# Shikimate kinase and a helical minibinder: swaps, questions and answers

Target, bacterial shikimate kinase: MSIILIGFMGAGKSTVAKLLTENFTDLDQLIEEEIEMTIAEFFELFGEADFRKIENEVFELALQKNIIIATGGGIIENPKNLEALDREAGVVFLTADFETLWERISMDLQNVRPLAQDKKAAQLLFEKRKNDYAKVADLTIDVTDKSPEQIVEEIREKWGIN

Binder, the starting 79-residue minibinder: QRRPRPRRARRLLFYIFRFMEKEIEGISDARIRRELRSALRAGDVEAVLEILKEHDSKSRRLKLAARVYRRRLRRRRRR

The two are predicted to dock like this:
């Protein structure tokens, strides 16, 4: 069974995935290896629609491996990905209020996503996506005031994982 | 054998090249446009970047595409 971490940028998906297992898949990293450029570069040159197509292709392949996957914040934008998530039994939604997430986003200059150019745009995007994350989640964890270790423990308790 | 992705890699490289061609044709200065077109057709992406560096170019996307294209060429030379 795959464990798939979803949530808005800044939610700590990769940090939690790394604590769950040494060999997790960072989906954005896997995509960047496939396209041989950054996601930001791809967006600038080719646009979102082409990115979502490649994202779905890479995601579907990753799901075949029964592994832990940390996804990008936009994974739910493509209906094909929503369908794939809905078929899975291990979808974990890491959530927090927008202000908490924005503080984390604005401090991480190396992971600036093309669709989160400023705070107002980021907040509109957060509100747009919020319900889609919740819809496909098998476990929802509010990460506000929780350590990554506490979040990992909740995940392990849900499915009885060491 | 585990990495059969030449079709996608070749397709992306082709799209980057076409993107640069399109951006060059949008440059209003005819001399700069001709120099860039000639450099690109010769496969001389270093010359493309040098021409863009010399001019107060508003073609940020063209510079980006050229850097991405150069990076992919350098990666293949290493192999």
């Amino acid at each position: 069974m795959s464990i798939i971490l979803i949530g808005f940028m800044g939610a700590g998906k990769s940090t939690v995935a790394k604590l769950l297992t040494e060999n997790f898949t960072d989906l954005d990293q896997l995509i960047e290896e496939e396209i041989e450029m950054t996601i930001a570069e791809f967006f600038e040159l080719f646009g979102e629609a082409d990115f979502r197509k490649i994202e779905n292709e890479v995601f579907e392949l990753a799901l075949q491996k029964n592994i832990i996957i940390a996804t990008g914040g936009g994974i739910i934008e493509n209906p094909k990905n929503l369908e794939a998530l809905d078929r899975e039994a291990g979808v974990v939604f890491l959530t927090a209020d927008f202000e908490t997430l924005w503080e984390r986003i604005s401090m991480d200059l190396q992971n600036v996503r093309p669709l989160a150019q400023d705070k107002k745009a980021a907040q509109l995007l957060f509100e747009k996506r919020k319900n889609d994350y919740a819809k496909v989640a098998d476990l929802t964890i509010d990460v506000t005031d929780k350590s990554p270790e506490q979040i990992v423990e909740e995940i392990r308790e849900k499915w009885g994982i060491n | 054998q585990r990495r059969p992705r030449p079709r996608r890699a070749r397709r992306l490289l082709f799209y980057i090249f076409r993107f640069m061609e399109k951006e060059i044709e949008g440059i209003s200065d005819a001399r700069i446009r001709r120099e860039l077109r000639s450099a690109l057709r010769a496969g001389d992406v270093e010359a493309v970047l040098e021409i863009l560096k010399e001019h107060d170019s508003k073609s940020r996307r063209l510079k980006l595409a050229a850097r991405v294209y150069r990076r992919r060429l350098r990666r293949r030379r290493r192999r």

Every structure here, and every statement that a change helps or hurts binding, is a computed prediction that no measurement has confirmed.

## R71S

Q: The starting design serves as the template. Is the R71S variant going to bind the target worse?

A: Yes, much worse, by prediction. R71 sits on the binder's helix 4, where its positive side chain forms a salt bridge with the target's E41. The serine candidate gives no reliably modelled interface, so its new contacts can't be read. A likely reason for the loss is that serine is short and uncharged, and cannot replace that ionic pairing. The template is unchanged.

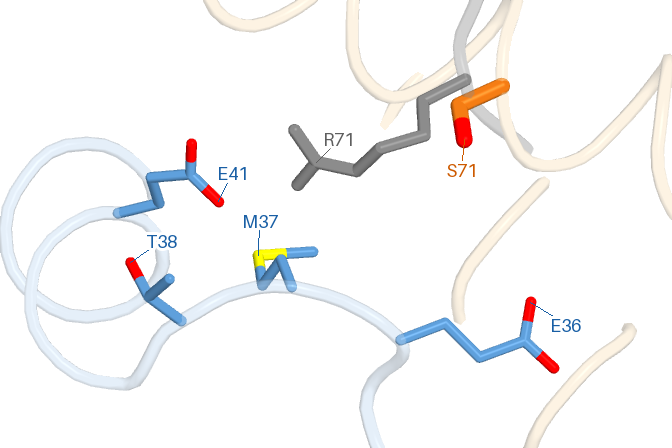
Close-up of R71S, with the old side chain in gray, the new one in orange and the target's E36, M37, T38 and E41 in blue. Dashes in these pictures mark polar contacts in a single prediction; the text counts only contacts that most of the models share.

## L12F

Q: Comment on whether L12F favours or disfavours binding to the target.

A: It does neither; the candidate is predicted to match the template. L12, on helix 1, rests against the target's I35 and F46. F12 keeps I35, gives up F46, and reaches F42 and I54 instead. Elsewhere the binder's I16 gains the target's M37, while R75 loses its contact and salt bridge with E36. Both side chains are hydrophobic and so are their neighbours, which probably explains why the swap is tolerated. L12 stays.

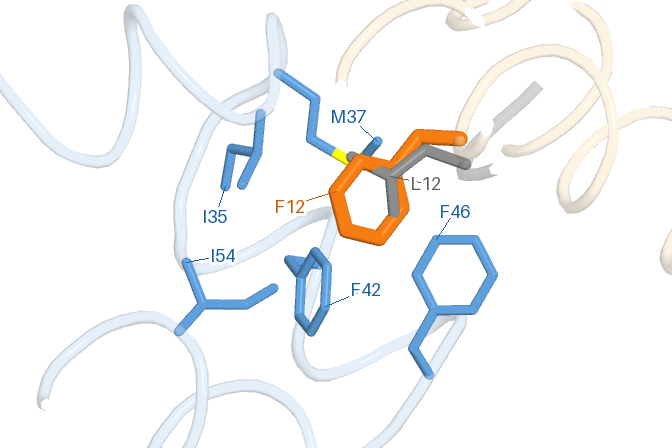
Close-up of L12F, with the target's I35, M37, F42, F46 and I54.

## R72Y

Q: I was wondering whether you might tell me if the R72Y change makes this binder a weaker binder of the target.

A: Not weaker, just equivalent, as far as the model can tell. R72 lies on helix 4. Its side chain hydrogen-bonds to the backbone of the target's I35 and also contacts E36, with a salt bridge. Y72 keeps only the contact with E36. Losing the charge costs nothing overall, perhaps because the tyrosine ring still covers E36. R72 remains in the template.

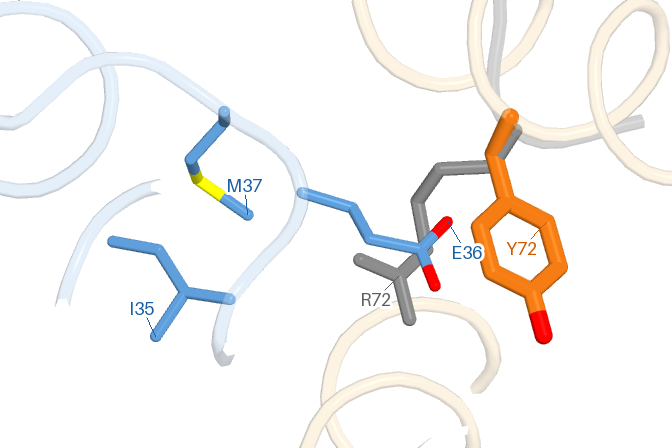
Close-up of R72Y, with the target's I35, E36 and M37.

## Y15M

Q: Does Y15M weaken or strengthen binding to the target?

A: It strengthens binding, according to the prediction, and M15 is carried forward into the template. Position 15 is on helix 1, and both the old tyrosine and the new methionine lie against the target's F46. Elsewhere the binder's P4 now touches E34 and E36, while R75 loses its salt bridge with E36. Methionine is slimmer and more flexible than tyrosine, and may settle against F46 more easily, though the contacts alone don't prove it.

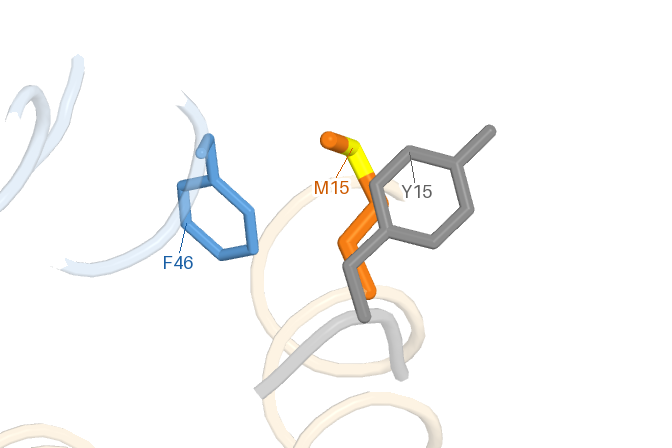
Close-up of Y15M, with the target's F46.

## R72M

Q: The template now carries M15. Is the R72M variant going to bind the target worse?

A: No, better, by prediction, and M72 joins the template. On helix 4, R72 gives up its hydrogen bond to the I35 backbone and its salt bridge with the target's E36; M72 simply lies against E36. P4 also loses its contacts with E34 and E36. The contact list, which shows only losses, does not explain the gain. One possibility is that a long, uncharged side chain is easier to bury here than arginine.

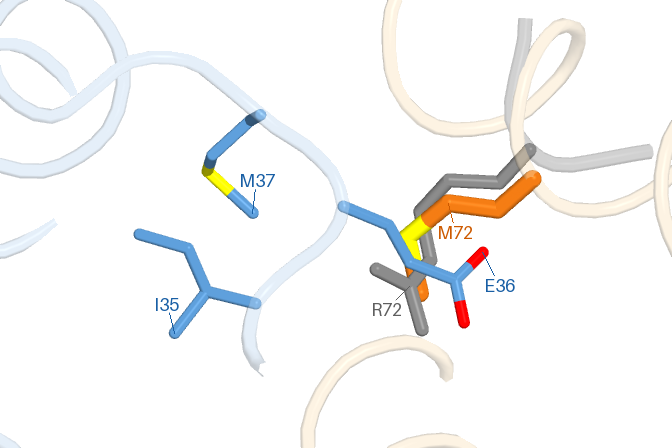
Close-up of R72M, with the target's I35, E36 and M37.

## M72V

Q: Comment on whether M72V favours or disfavours binding to the target.

A: It disfavours binding, the model predicts, so M72 stays. Valine, like methionine, touches the target's E36 from helix 4. Around it, the binder's F19 gains F46 and A65 gains L45, but I16 loses F46. Valine is shorter and branched, so it probably covers less of E36 than methionine does.

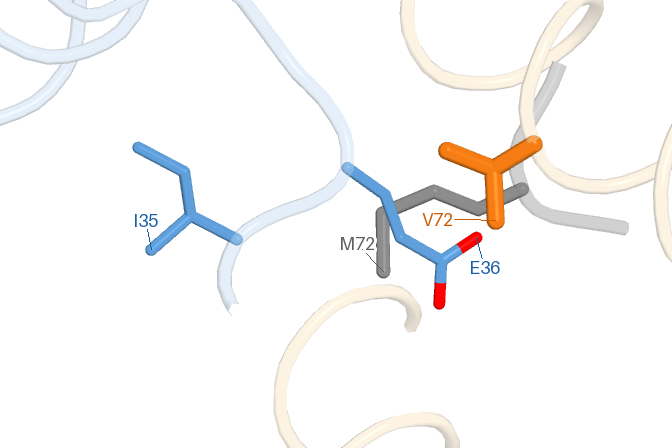
Close-up of M72V, with the target's I35 and E36.

## M72H

Q: Could you tell me whether the M72H change makes this a weaker binder of the target?

A: Yes, a weaker binder, at least as computed, and M72 is kept again. H72 still contacts the target's E36 and adds a side-chain hydrogen bond to the backbone of I35. P4 gains E34 and E36, and R11 gains a salt bridge with E57. On paper that is a richer interface, so the contacts don't explain the drop. Perhaps the more polar histidine pays a cost for leaving water that methionine avoids.

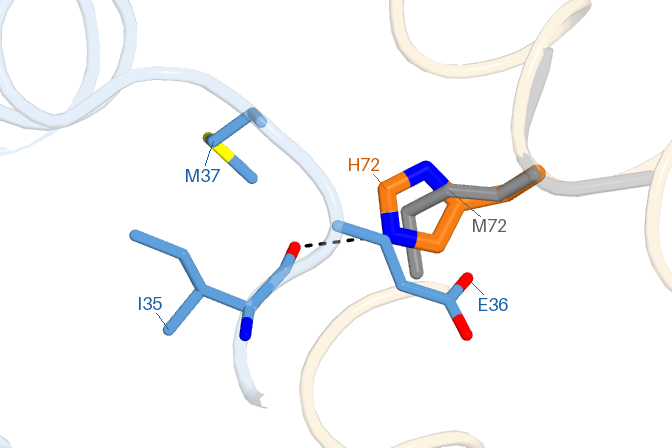
Close-up of M72H, with the target's I35, E36 and M37.

## R61K

Q: Does R61K weaken or strengthen binding to the target?

A: Neither; it's predicted to hold steady. From helix 4, the side chain of R61 hydrogen-bonds to the backbone of the target's E44 and forms a salt bridge with the same residue. K61 touches E44 but shows neither of those bonds. P4 gains E34 and E36, while the binder's R2 comes near the target's K65, which is also positive. Lysine keeps the positive charge beside E44, which may be enough to hold the balance. R61 stays.

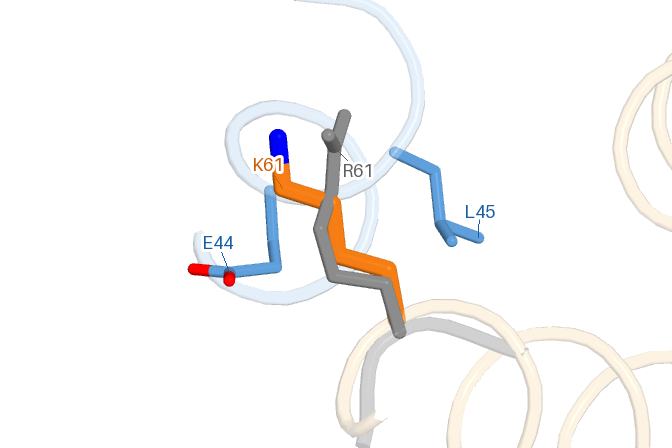
Close-up of R61K, with the target's E44 and L45.

## Q1E

Q: Is the Q1E variant going to bind the target worse?

A: No, about equally, by prediction. Position 1 is the start of the binder's leading loop, and neither glutamine nor glutamate makes a lasting contact with the target. With nothing held there, a change of charge probably has little to act on. The template keeps Q1.

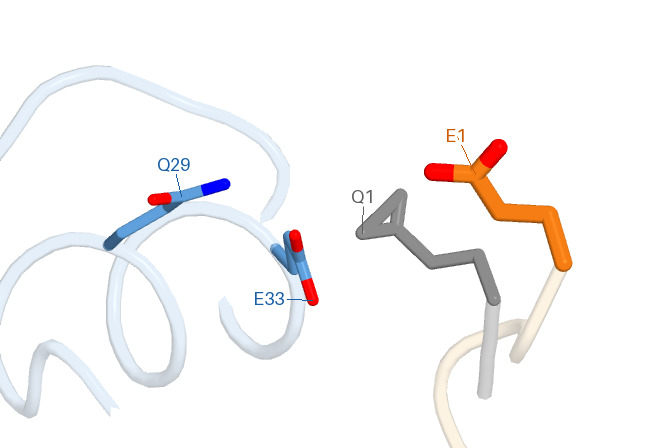
Close-up of Q1E, with the target's Q29 and E33.

## P4R

Q: Comment on whether P4R favours or disfavours binding to the target.

A: It does neither, in the model's estimate. P4, in the leading loop, has only a marginal contact with the target's E34, and R4 has no lasting one. R11, on helix 1, gains a salt bridge with E57, yet the candidate still only equals the template. The added positive charge finds no partner of its own, which probably accounts for its small effect. P4 stays.

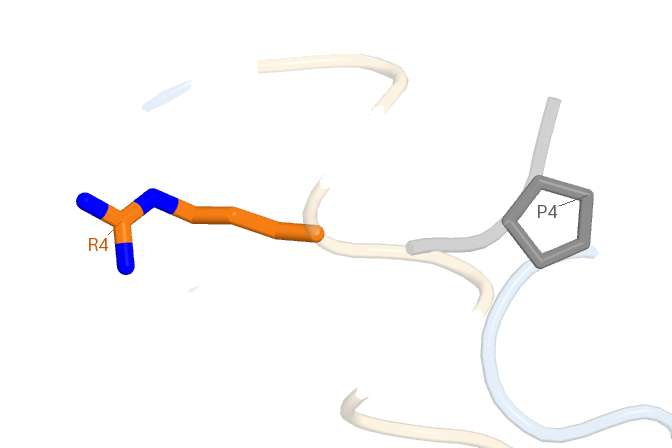
Close-up of P4R, with the old binder laid onto the new pose and no target residue close enough to be drawn.

## R2L

Q: I wonder whether the R2L change makes this binder a weaker binder of the target. Does it?

A: Not weaker, just equivalent, the prediction says. Position 2 is in the same loop, and neither arginine nor leucine keeps hold of the target. A hydrophobic side chain likely gains little where it has no surface to cover. R2 remains.

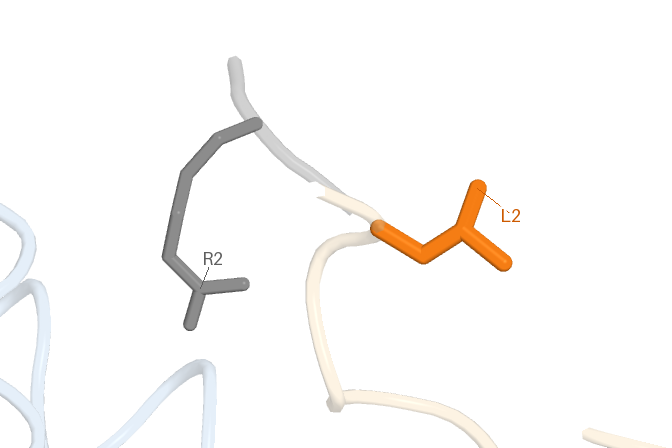
Close-up of R2L, with the old binder laid onto the new pose and no target residue close enough to be drawn.

## L64Y

Q: Does L64Y weaken or strengthen binding to the target?

A: It weakens binding, and the predicted loss is large. L64, on helix 4, nestles against the target's E41, E44 and L45. Y64 keeps the two glutamates but loses L45, and the binder's R76 loses its salt bridge with E36. Tyrosine is bulkier and more polar than leucine, so it probably fits this spot poorly. L64 stays in the template.

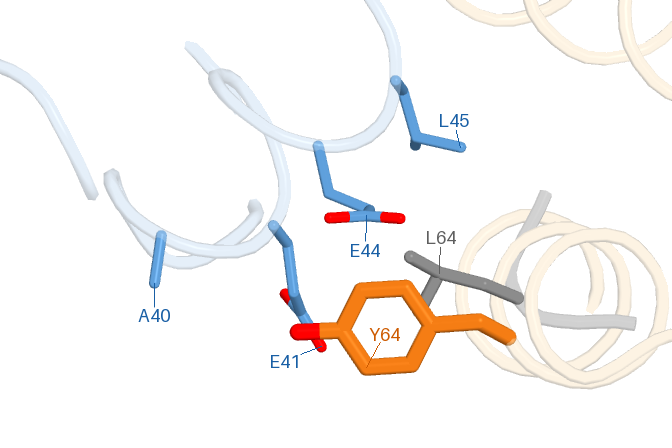
Close-up of L64Y, with the target's A40, E41, E44 and L45.

## Q1R

Q: Is the Q1R variant going to bind the target worse?

A: No, about equally, by prediction. As with Q1E, the loop's first residue has no lasting contact before or after the swap. Positive or negative, a charge here seems too loosely placed to matter. Q1 is retained.

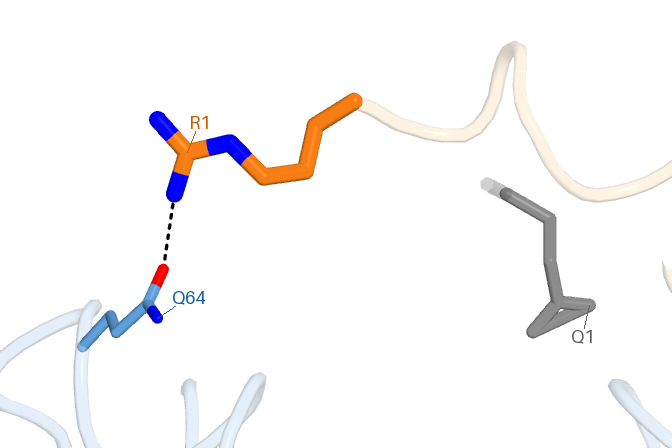
Close-up of Q1R, with the old binder laid onto the new pose and the target's Q64.

## P4T

Q: Comment on whether P4T favours or disfavours binding to the target.

A: It does neither, as modelled. P4's slight contact with the target's E34 gives way to an equally slight one between T4 and L61. One marginal contact replaces another, which fits the unchanged result. P4 stays.

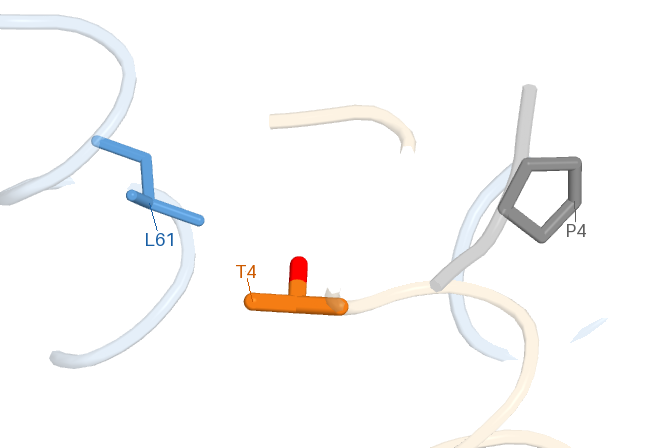
Close-up of P4T, with the old binder laid onto the new pose and the target's L61.

## P4I

Q: Could you say whether the P4I change makes this binder a weaker binder of the target?

A: Not weaker, just equivalent, by prediction. I4 loses even the slight touch on the target's E34 and finds no lasting contact in its place. That contact was probably too small to be missed. The template is unchanged.

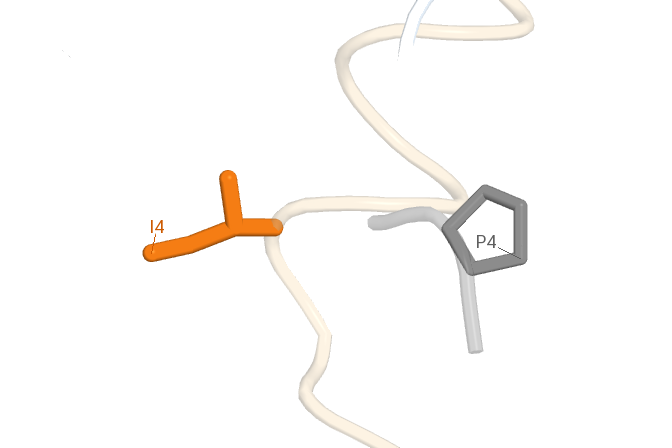
Close-up of P4I, with the old binder laid onto the new pose and no target residue close enough to be drawn.

## R2Y

Q: Does R2Y weaken or strengthen binding to the target?

A: Neither; it's steady, in the model's view. This time the loop residue does reach the target: Y2 lies against L30, E33 and E34 and hydrogen-bonds to E34, where R2 has no lasting contact. The contacts don't show why this brings no gain. The cost of pinning down a loop end may cancel the benefit. R2 stays.

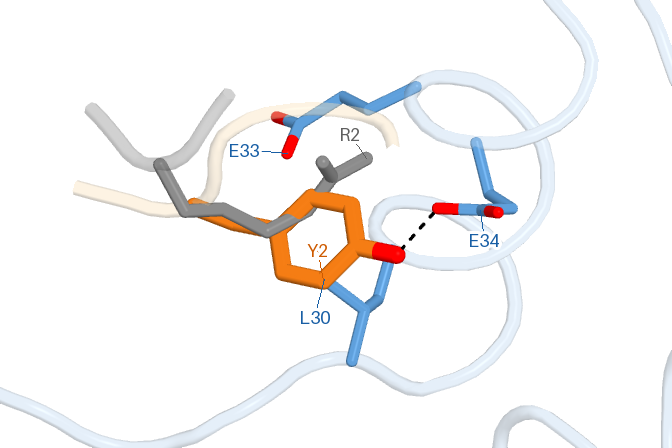
Close-up of R2Y, with the target's L30, E33 and E34.

## R2D

Q: Is the R2D variant going to bind the target worse?

A: No, about equally, by prediction. D2 makes no lasting contact, just as R2 makes none, though P4 now rests on the target's E34. A negative charge might seem risky near so many target glutamates, but without a close approach it probably matters little. R2 stays.

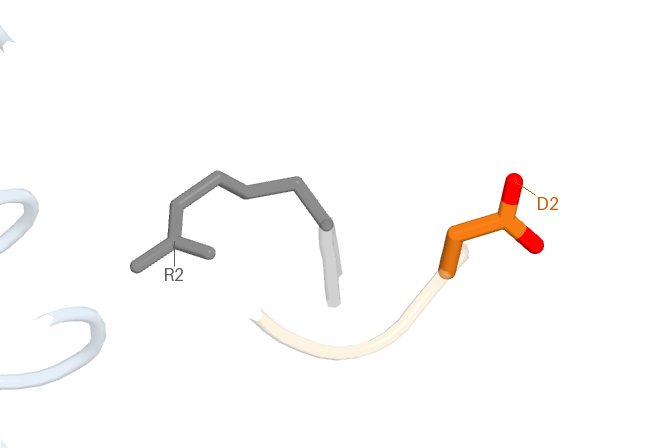
Close-up of R2D, with the old binder laid onto the new pose and no target residue close enough to be drawn.

## R8F

Q: Comment on whether R8F favours or disfavours binding to the target.

A: It favours binding, the model predicts, and F8 enters the template. R8, on helix 1, touches the target's E34 and forms salt bridges with E34 and E57. F8 gives up both bridges but lies against E34, E57 and V58. Nearby, P6 gains E34 and E36, and the backbone of R7 hydrogen-bonds to E34. The aromatic ring probably gains from covering hydrophobic V58, enough to outweigh the lost charge pairing.

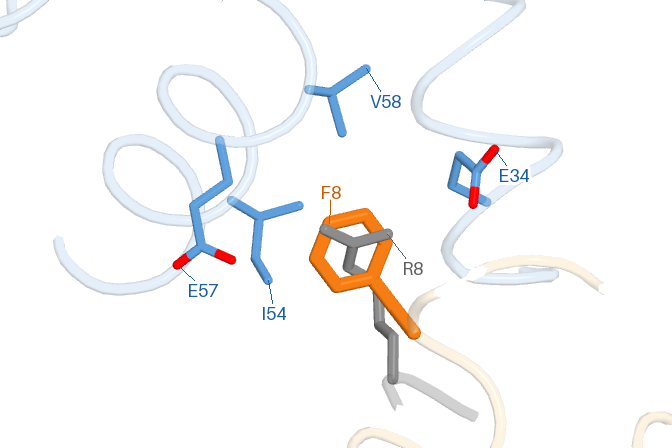
Close-up of R8F, with the target's E34, I54, E57 and V58.

## The design that results

The best design carries Y15M, R72M and R8F together, and is predicted to bind far better than the starting one.

Final binder: QRRPRPRFARRLLFMIFRFMEKEIEGISDARIRRELRSALRAGDVEAVLEILKEHDSKSRRLKLAARVYRRMLRRRRRR

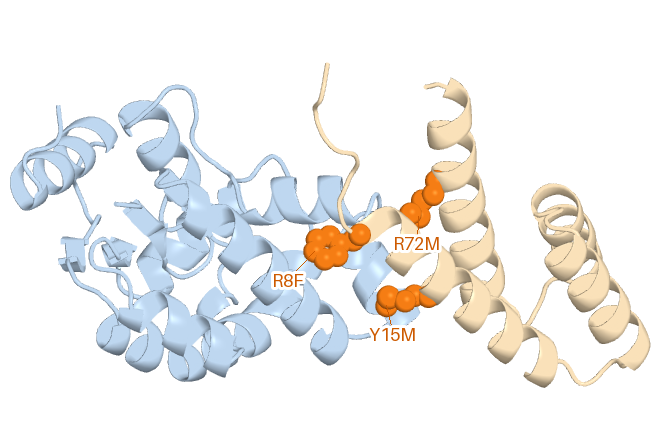
The whole final complex, with the target in pale blue, the binder in pale orange and the side chains that differ from the start as orange spheres.

## What this target wants from a binder

The target offers a hydrophobic strip (I35, M37, F42, L45, F46) bordered by glutamates (E34, E36, E41, E44, E57). The predictions favor a binder that serves both.

On helix 1, they favor hydrophobic side chains. Position 8 does better with phenylalanine than with arginine, and position 15 better with methionine than with tyrosine. Position 12 accepts leucine or phenylalanine. I16 and F19 also lie against the strip, but they are never varied, so their importance is assumed from contacts alone.

On helix 4, position 64 wants leucine: tyrosine is predicted to cost a great deal. Position 71 wants a positive charge opposite E41, at least in preference to serine, the only alternative tried. Position 61 accepts arginine or lysine beside E44. Position 72 favors methionine over arginine, valine and histidine; tyrosine only equals arginine there, in the earlier template, and is never compared with methionine directly.

Charge is therefore useful but not everywhere: at positions 8 and 72, swapping arginine for a hydrophobic residue is predicted to help, even though salt bridges vanish. R11, R60, R75 and R76 still pair with glutamates in the final model, though none of them is tested by a swap.

Positions 1, 2 and 4 in the leading loop tolerate everything tried, so they are poor places to look for gains. Those swaps all precede F8, however, and could behave differently beside it.

What to avoid, on these predictions, is a short uncharged residue at 71, a bulky polar ring at 64, and counting contacts as if they were affinity: H72 and Y2 both add contacts without any predicted benefit.